# Nanobody design against a HypC/HybG/HupF family chaperone

The target is a HypC/HybG/HupF family hydrogenase formation chaperone from Planctomycetota.

Target sequence: MCLAIPGRVVRWIERESPFCEAEIQFFEVYRKCNMSCVPEAEEGDYVIVHAGVAISKVDTAIAEQLLIEISSSDVWDELHGSEA

Starting nanobody, numbered sequentially along the chain: QVQLQESGGGLVQPGGSLRLSCAASGLTRIIFVMGWFRQAPGKEREFVAMIEWRGGGTDYADSVKGRFTISRDNGKNTVYLQMDSLKPEDTAVYYCAAIYLPGGSPRDEENYRSWGQGTQVTVSS

A model of the two together, with the target as the first chain:
């Protein structure tokens, strides 16, 4: 199962290649993610993240729909960090 | 979706107290923030209070700070607004509402995706 997790760019940590990194908010959970694939992203943008890498920007409608979809799956438990 | 139902409104004397309840049902795990707004006759709807669904952080409008307390029952999908020292100016229809995605200010009603039908609070002088 390949699921992309929606998150909001809270702040850039490093914008210069090759160490592109930002803090991403996944609901109430915060994680640092690689941003090399989305160097154009701005704080407040939504991105989809897989395996710690932000792979594309998405709009808020898509982010909300993905949130709904993952809310009923094992991905939800993984997102909240403690893994049930 | 998330459905919201307010209760606990009514008629009360100035200086009195009421507790409003907002019961959430449906896909409640996606709720990020719950907020209370109110609308008095002839006025725009205004922010009253908010609580983070899981984190418990709160914020209040200046006009109610120190008199109103928002809380959440962890065992139930219910948010409460305890209203003390009520004034005639608090007379309004009170609405609860929910935010799903972080990012926007909880004080801005435009960020709330689900709304209840409202409950009337009347403080008679």
């Amino acid at each position: 199962m390949c699921l992309a997790i929606p998150g909001r760019v809270v702040r850039w940590i490093e914008r210069e290649s090759p160490f592109c990194e930002a803090e991403i908010q996944f609901f109430e959970v915060y994680r640092k993610c690689n941003m090399s694939c989305v160097p154009e992203a701005e704080e407040g943008d939504y991105v989809i993240v897989h395996a710690g890498v932000a792979i594309s920007k998405v709009d808020t409608a898509i982010a909300e729909q993905l949130l709904i979809e993952i809310s009923s799956s094992d991905v939800w438990d993984e997102l909240h960090g403690s893994e049930a | 979706q998330v459905q919201l139902q307010e209760s606990g409104g009514g008629l009360v004397q100035p200086g009195g107290s009421l507790r409003l309840s907002c019961a959430a049902s449906g896909l409640t795990r996606i709720i990020f923030v719950m907020g209370w707004f109110r609308q008095a006759p002839g006025k725009e709807r205004e922010f009253v209070a908010m609580i983070e669904w899981r984190g418990g952080g709160t914020d209040y409008a200046d006009s109610v700070k120190g008199r109103f307390t928002i809380s959440r029952d962890n065992g139930k999908n219910t948010v409460y607004l305890q209203m003390d020292s009520l004034k005639p100016e608090d007379t309004a229809v009170y609405y609860c509402a929910a935010i799903y995605l972080p990012g926007g200010s909880p004080r801005d009603e435009e960020n709330y995706r689900s709304w209840g039908q409202g409950t009337q609070v009347t403080v008679s002088s």

All structures and binding effects here are computed, and only experiments could confirm them.

## The binder's CDR3 loop

Problem: What happens when p.Arg113Ser replaces a long, positive side chain in CDR3 with a short, neutral one?

Solution: The variant ranks lower than its parent, the starting design. Neither has a reliably modelled position on the target, so no contact can explain the drop.

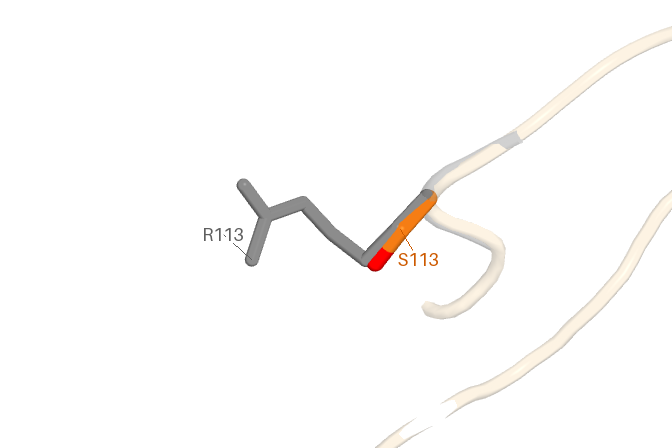
Close-up of p.Arg113Ser, old binder overlaid on the new pose, with the old side chain gray and the new one orange; target residues, blue in these views, are too distant to appear here. Here and below, any dashes link polar atoms that lie close in one sampled model; some don't hold up in repeat predictions, and the text doesn't count them.

Problem: How does the starting design respond to p.Tyr100Val together with p.Gly103Arg?

Solution: Predicted affinity is lower. The pair removes an aromatic ring and adds a positive charge, but the pose remains uncertain and their effects cannot be separated.

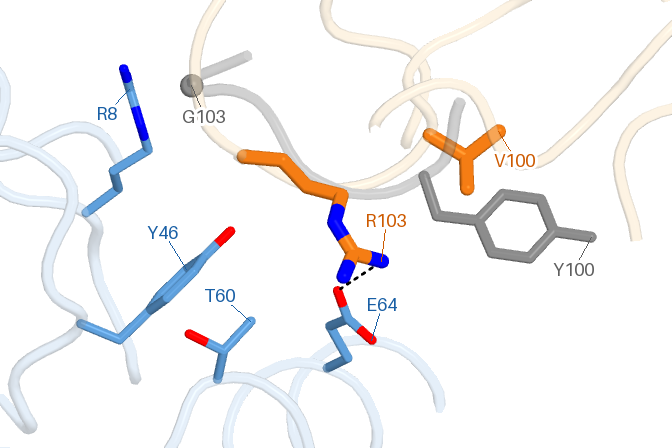
Mutations p.Tyr100Val and p.Gly103Arg with target Arg8, Tyr46, Thr60 and Glu64.

Problem: What does p.Leu101Asn do to the same loop?

Solution: This variant is predicted to bind worse. A hydrophobic side chain becomes a polar amide of similar size, though without a dependable pose any link to packing is a guess.

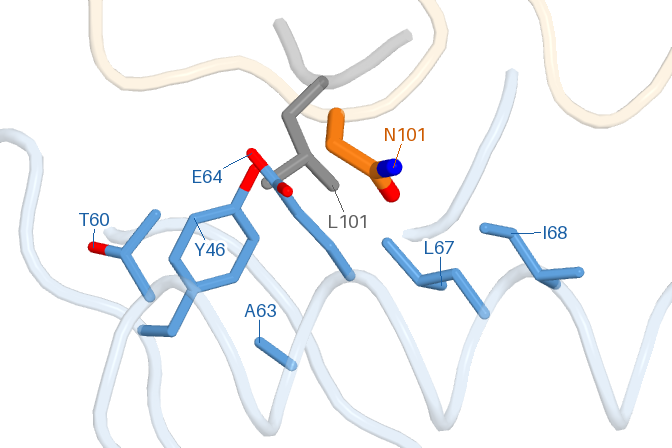
Mutation p.Leu101Asn with target Tyr46, Thr60, Ala63, Glu64, Leu67 and Ile68.

Problem: Suppose CDR3 takes p.Tyr100Asn and p.Gly103Asp. Which way does the ranking move?

Solution: It ranks lower, and the placement is again unresolved. Both charges at binder position 103 have now fared poorly, but each came with the loss of Tyr100, so charge cannot be singled out.

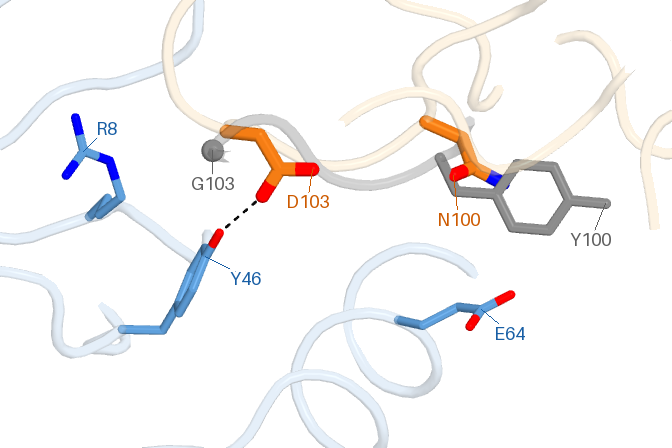
Mutations p.Tyr100Asn and p.Gly103Asp with target Arg8, Tyr46 and Glu64.

Problem: What follows from p.Tyr100Phe, which keeps the ring and removes its hydroxyl?

Solution: Predicted affinity falls. The hydroxyl may therefore be useful, although neither model is certain enough to identify a partner for it.

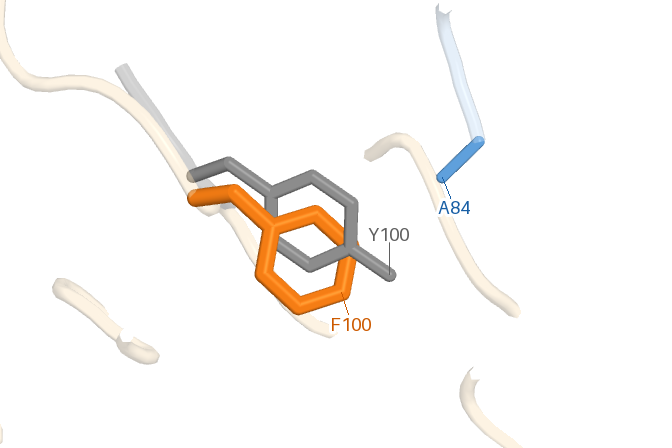
Mutation p.Tyr100Phe with target Ala84, the old binder overlaid on the new pose.

## The binder's CDR2 and CDR1 loops

Problem: In CDR2, p.Arg54Met exchanges a charged side chain for a flexible, nonpolar one. How does it fare?

Solution: It ranks lower than the starting design, which remains the parent. No trustworthy pose emerges to explain why.

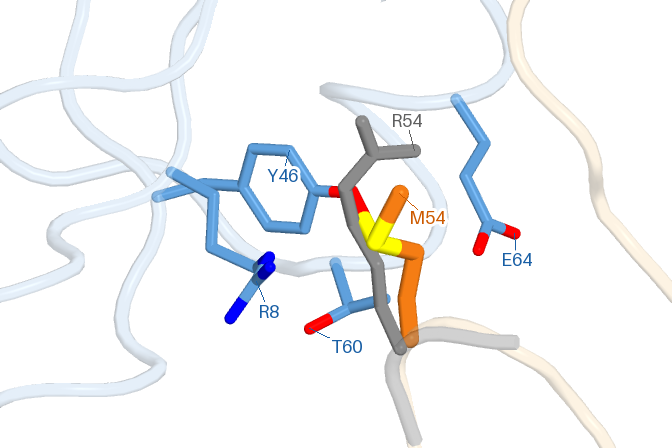
Mutation p.Arg54Met with target Arg8, Tyr46, Thr60 and Glu64, the old binder overlaid on the new pose.

Problem: And if p.Arg54Gly removes that side chain entirely?

Solution: The variant is predicted to bind better and becomes the parent. A credible pose now appears, with binder Gly54 grazing target Glu28. So light a contact hardly explains the gain, and neither does charge removal, which methionine also achieved. Glycine may let CDR2 adopt a more suitable shape.

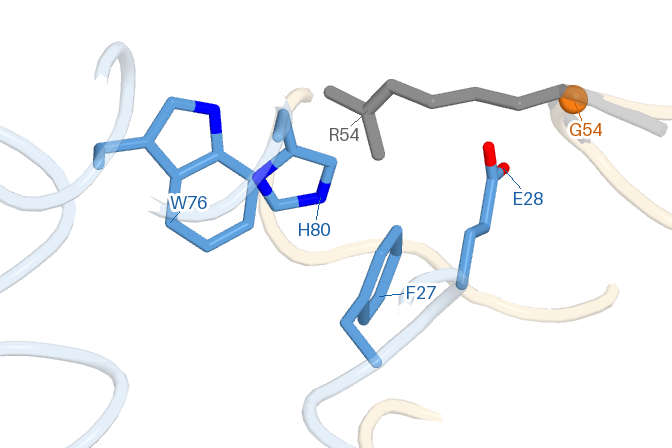
Mutation p.Arg54Gly with target Phe27, Glu28, Trp76 and His80.

Problem: What is the effect of p.Arg29Lys, which preserves a positive charge in CDR1?

Solution: The variant ranks far lower. In the parent, binder Arg29 hydrogen-bonds to the backbone of target Ser71 and lies against Ser71 and Trp76. With lysine, the pose becomes unreliable. Arginine's flat guanidinium group probably offers a reach and a hydrogen-bonding geometry that lysine's amine cannot reproduce.

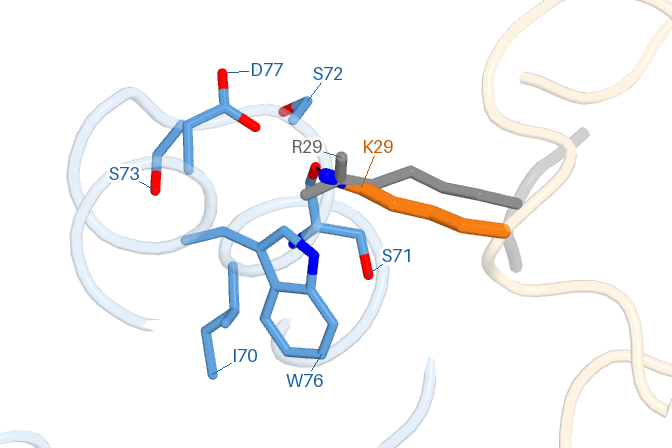
Mutation p.Arg29Lys with target Ile70, Ser71, Ser72, Ser73, Trp76 and Asp77.

Problem: How does CDR1 respond to p.Arg29Phe combined with p.Phe32Ile?

Solution: Predicted affinity is much lower, and the binder has no well-defined placement. Phenylalanine's side chain cannot supply Arg29's hydrogen bond to target Ser71, while isoleucine removes the binder ring that rested on target Phe27 and Glu28. Either loss could contribute.

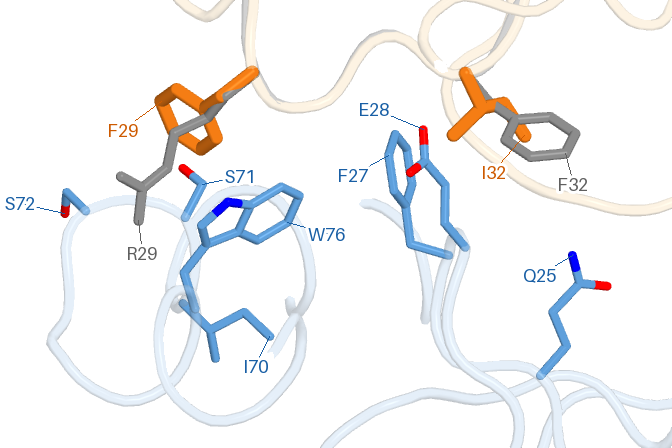
Mutations p.Arg29Phe and p.Phe32Ile overlaid on the parent's pose, with target Gln25, Phe27, Glu28, Ser71 and Trp76 among the residues drawn.

Problem: Back in CDR2, what comes of pairing p.Trp53Arg with p.Gly54Phe?

Solution: This variant ranks higher, and both mutations carry forward. Binder Trp53 had no consistent contact, whereas Arg53 brushes target Phe27. Binder Phe54 now packs against target Phe27 and Glu28, where glycine only skimmed Glu28. In CDR3, Tyr100 gains packing with target Glu64, and Leu101 with target Thr60.

An aromatic ring plausibly suits this target loop, so small size is not a requirement at position 54. Still, the credit belongs to the pair, since neither mutation is tested alone.

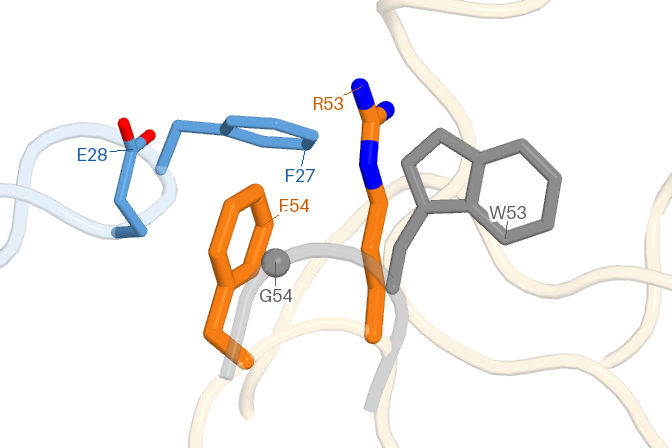
Mutations p.Trp53Arg and p.Gly54Phe with target Phe27 and Glu28.

## The surface around target Tyr46 and Glu64

Problem: Starting from this parent, what does p.Gly103Lys do in CDR3?

Solution: It is predicted to bind far worse. Binder Gly103 lightly touches target Arg8, and with lysine no convincing pose remains. Repulsion between positive charges is possible, but so is crowding or the loss of a backbone shape that glycine permits.

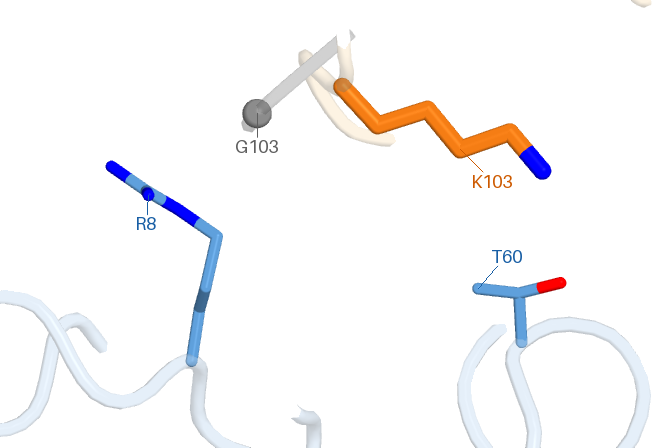
Mutation p.Gly103Lys overlaid on the parent's pose, with target Arg8 and Thr60.

Problem: Where does p.Tyr100Met, a flexible chain in place of a ring, leave the design?

Solution: It ranks far lower. Binder Tyr100 lies against Glu64 on a target helix, while the methionine variant cannot be placed with confidence. Tyrosine's broad ring and polar tip may both suit this spot, consistent with the earlier drop for phenylalanine.

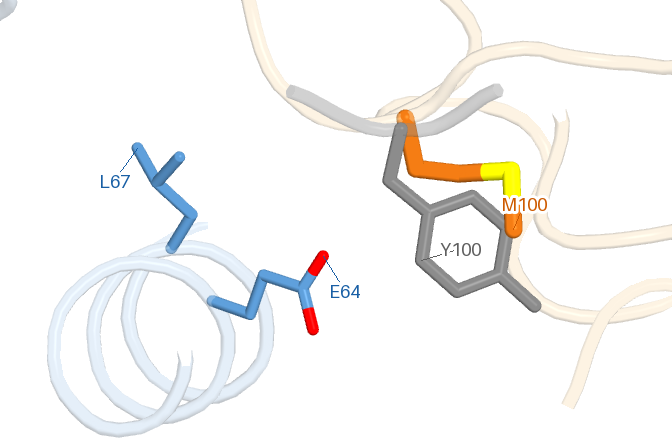
Mutation p.Tyr100Met with target Glu64 and Leu67.

Problem: What do p.Leu101Tyr and p.Arg113Gly do together?

Solution: Predicted affinity drops sharply, and the pose becomes uncertain. In the parent, binder Leu101 nestles among target Tyr46, Thr60, Ala63 and Glu64, and binder Arg113 both packs against Glu64 and forms a salt bridge with it. Tyrosine may fit leucine's space poorly, and glycine cannot form the bridge. Their shares of the loss are unknown.

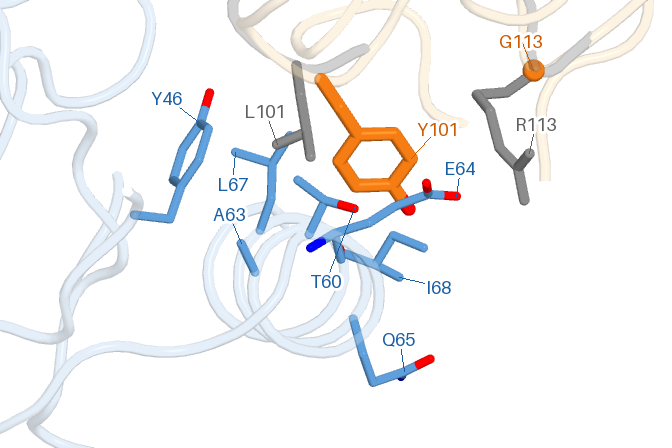
Mutations p.Leu101Tyr and p.Arg113Gly overlaid on the parent's pose, with target Tyr46, Thr60, Ala63 and Glu64 among the residues drawn.

Problem: How does p.Gly104Leu, which adds a hydrophobic side chain to CDR3, compare with the parent?

Solution: Predicted affinity is higher, making this variant the new parent. Binder Gly104 had no lasting contact, but Leu104 rests on Tyr46 in a target strand, a natural pairing of an aliphatic group with a ring. In CDR1, Arg29 gains a salt bridge with target Asp77, and Ile30 gains packing with target Trp76. These distant changes suggest that the whole binder settles more snugly.

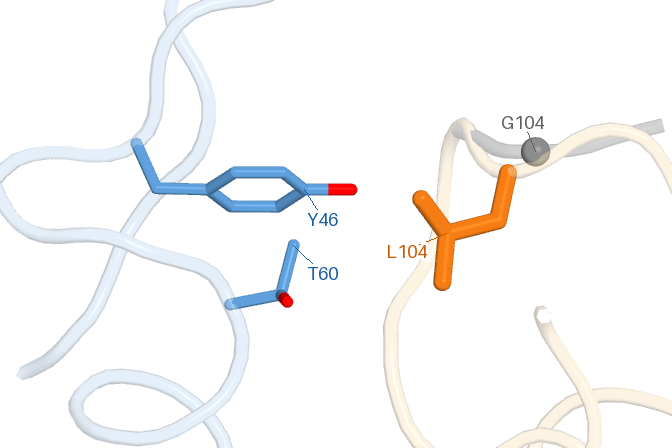
Mutation p.Gly104Leu with target Tyr46 and Thr60.

Problem: What about a leucine elsewhere in the loop, through p.Tyr100Leu?

Solution: The variant ranks far lower. Where binder Tyr100 packed against target Glu64, leucine only grazes target Phe27, Glu64 and Leu67. Binder Leu104 also loses its packing with target Tyr46. Tyrosine may thus help position the loop as well as touch the target.

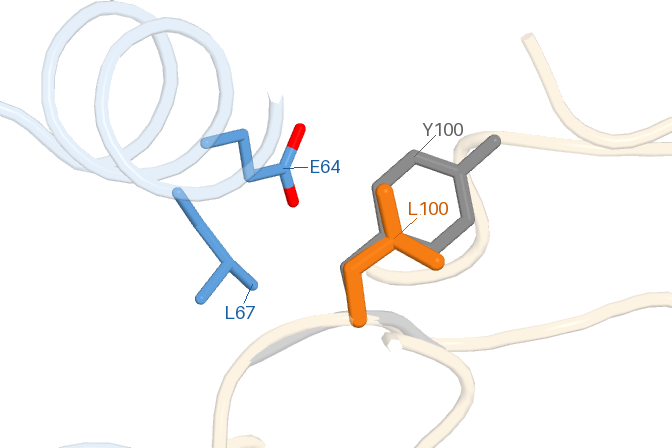
Mutation p.Tyr100Leu with target Glu64 and Leu67.

Problem: What results from p.Phe32Leu in CDR1 alongside p.Gly103Arg in CDR3?

Solution: Much weaker binding is predicted, with no dependable pose. Binder Phe32 had covered target Phe27 and Glu28, and Gly103 had sat just within reach of target Arg8 and Tyr46. Losing the ring and crowding the glycine site are both plausible causes, which this variant cannot distinguish.

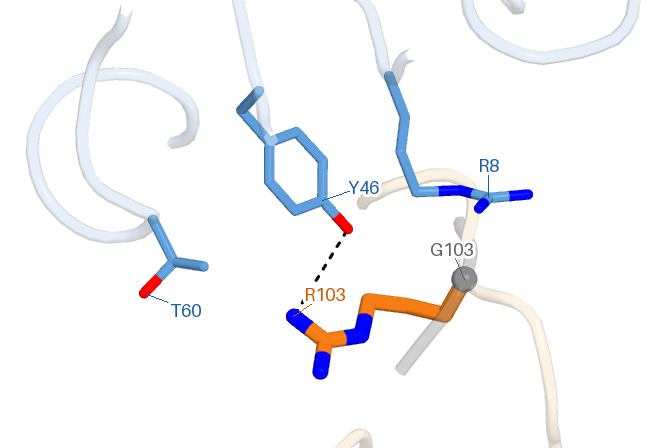
Mutation p.Gly103Arg with target Arg8, Tyr46 and Thr60.

Problem: How does p.Leu104Ile, a swap between isomers, turn out?

Solution: It ranks lower. Binder Ile104 packs against target Thr60 instead of Tyr46, and the salt bridge from binder Arg29 to target Asp77 disappears. Isoleucine branches closer to the backbone, which may steer it away from the ring. Shape seems to matter as well as hydrophobicity.

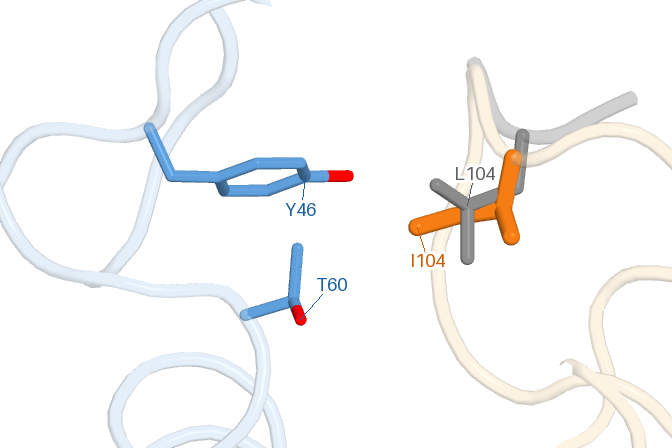
Mutation p.Leu104Ile with target Tyr46 and Thr60.

Problem: What does the parent make of a neutral amide, introduced by p.Gly103Asn?

Solution: The variant is predicted to bind far worse. Binder Gly103's light contacts with target Arg8 and Tyr46 give way to an unresolved pose. Since asparagine is uncharged, repulsion cannot be the whole story at this position. Limited room or a need for glycine's backbone freedom would fit every replacement tried.

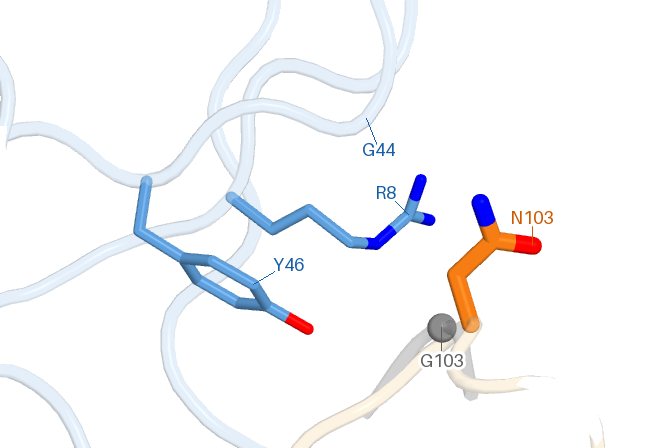
Mutation p.Gly103Asn with target Arg8, Gly44 and Tyr46.

## The whole interface

The best design carries p.Trp53Arg, p.Arg54Phe (by way of glycine) and p.Gly104Leu. It ranks far higher than the starting design, and its modelled interface is moderately confident.

Final sequence: QVQLQESGGGLVQPGGSLRLSCAASGLTRIIFVMGWFRQAPGKEREFVAMIERFGGGTDYADSVKGRFTISRDNGKNTVYLQMDSLKPEDTAVYYCAAIYLPGLSPRDEENYRSWGQGTQVTVSS

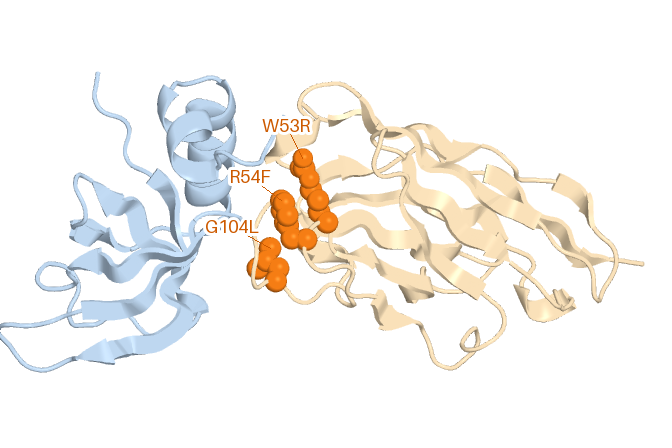
The final complex, with the target pale blue, the binder pale orange and side chains that differ from the start as orange spheres.

What does this target want from a binder? Along its helical stretch from Leu67 to Asp77, the predictions favor arginine at binder position 29, which hydrogen-bonds to the target's Ser71 backbone, lies against Trp76 and pairs with Asp77. Hydrophobic neighbours accompany it, with binder Leu27 on target Ile68 and binder Ile30 on target Leu67 and Trp76, though neither was varied.

At the target's Phe27 and Glu28 loop, the predictions favor aromatic cover from binder Phe32 and Phe54. Nearby, binder Arg53 forms a salt bridge with target Glu83 in the final model. These preferences are less certain, because each rests on paired mutations.

Around target Tyr46 and Glu64, they favor leucines at binder positions 101 and 104, tyrosine at 100, and arginine at 113 to complement Glu64's charge. Binder Pro102, also unvaried, packs against target Gln25 and Phe27 and hydrogen-bonds through its backbone to Tyr46.

The predictions argue against adding a side chain at binder position 103, replacing Tyr100, or removing the charge at 113. Even conservative swaps deserve caution: lysine for Arg29, phenylalanine for Tyr100 and isoleucine for Leu104 all lower predicted affinity.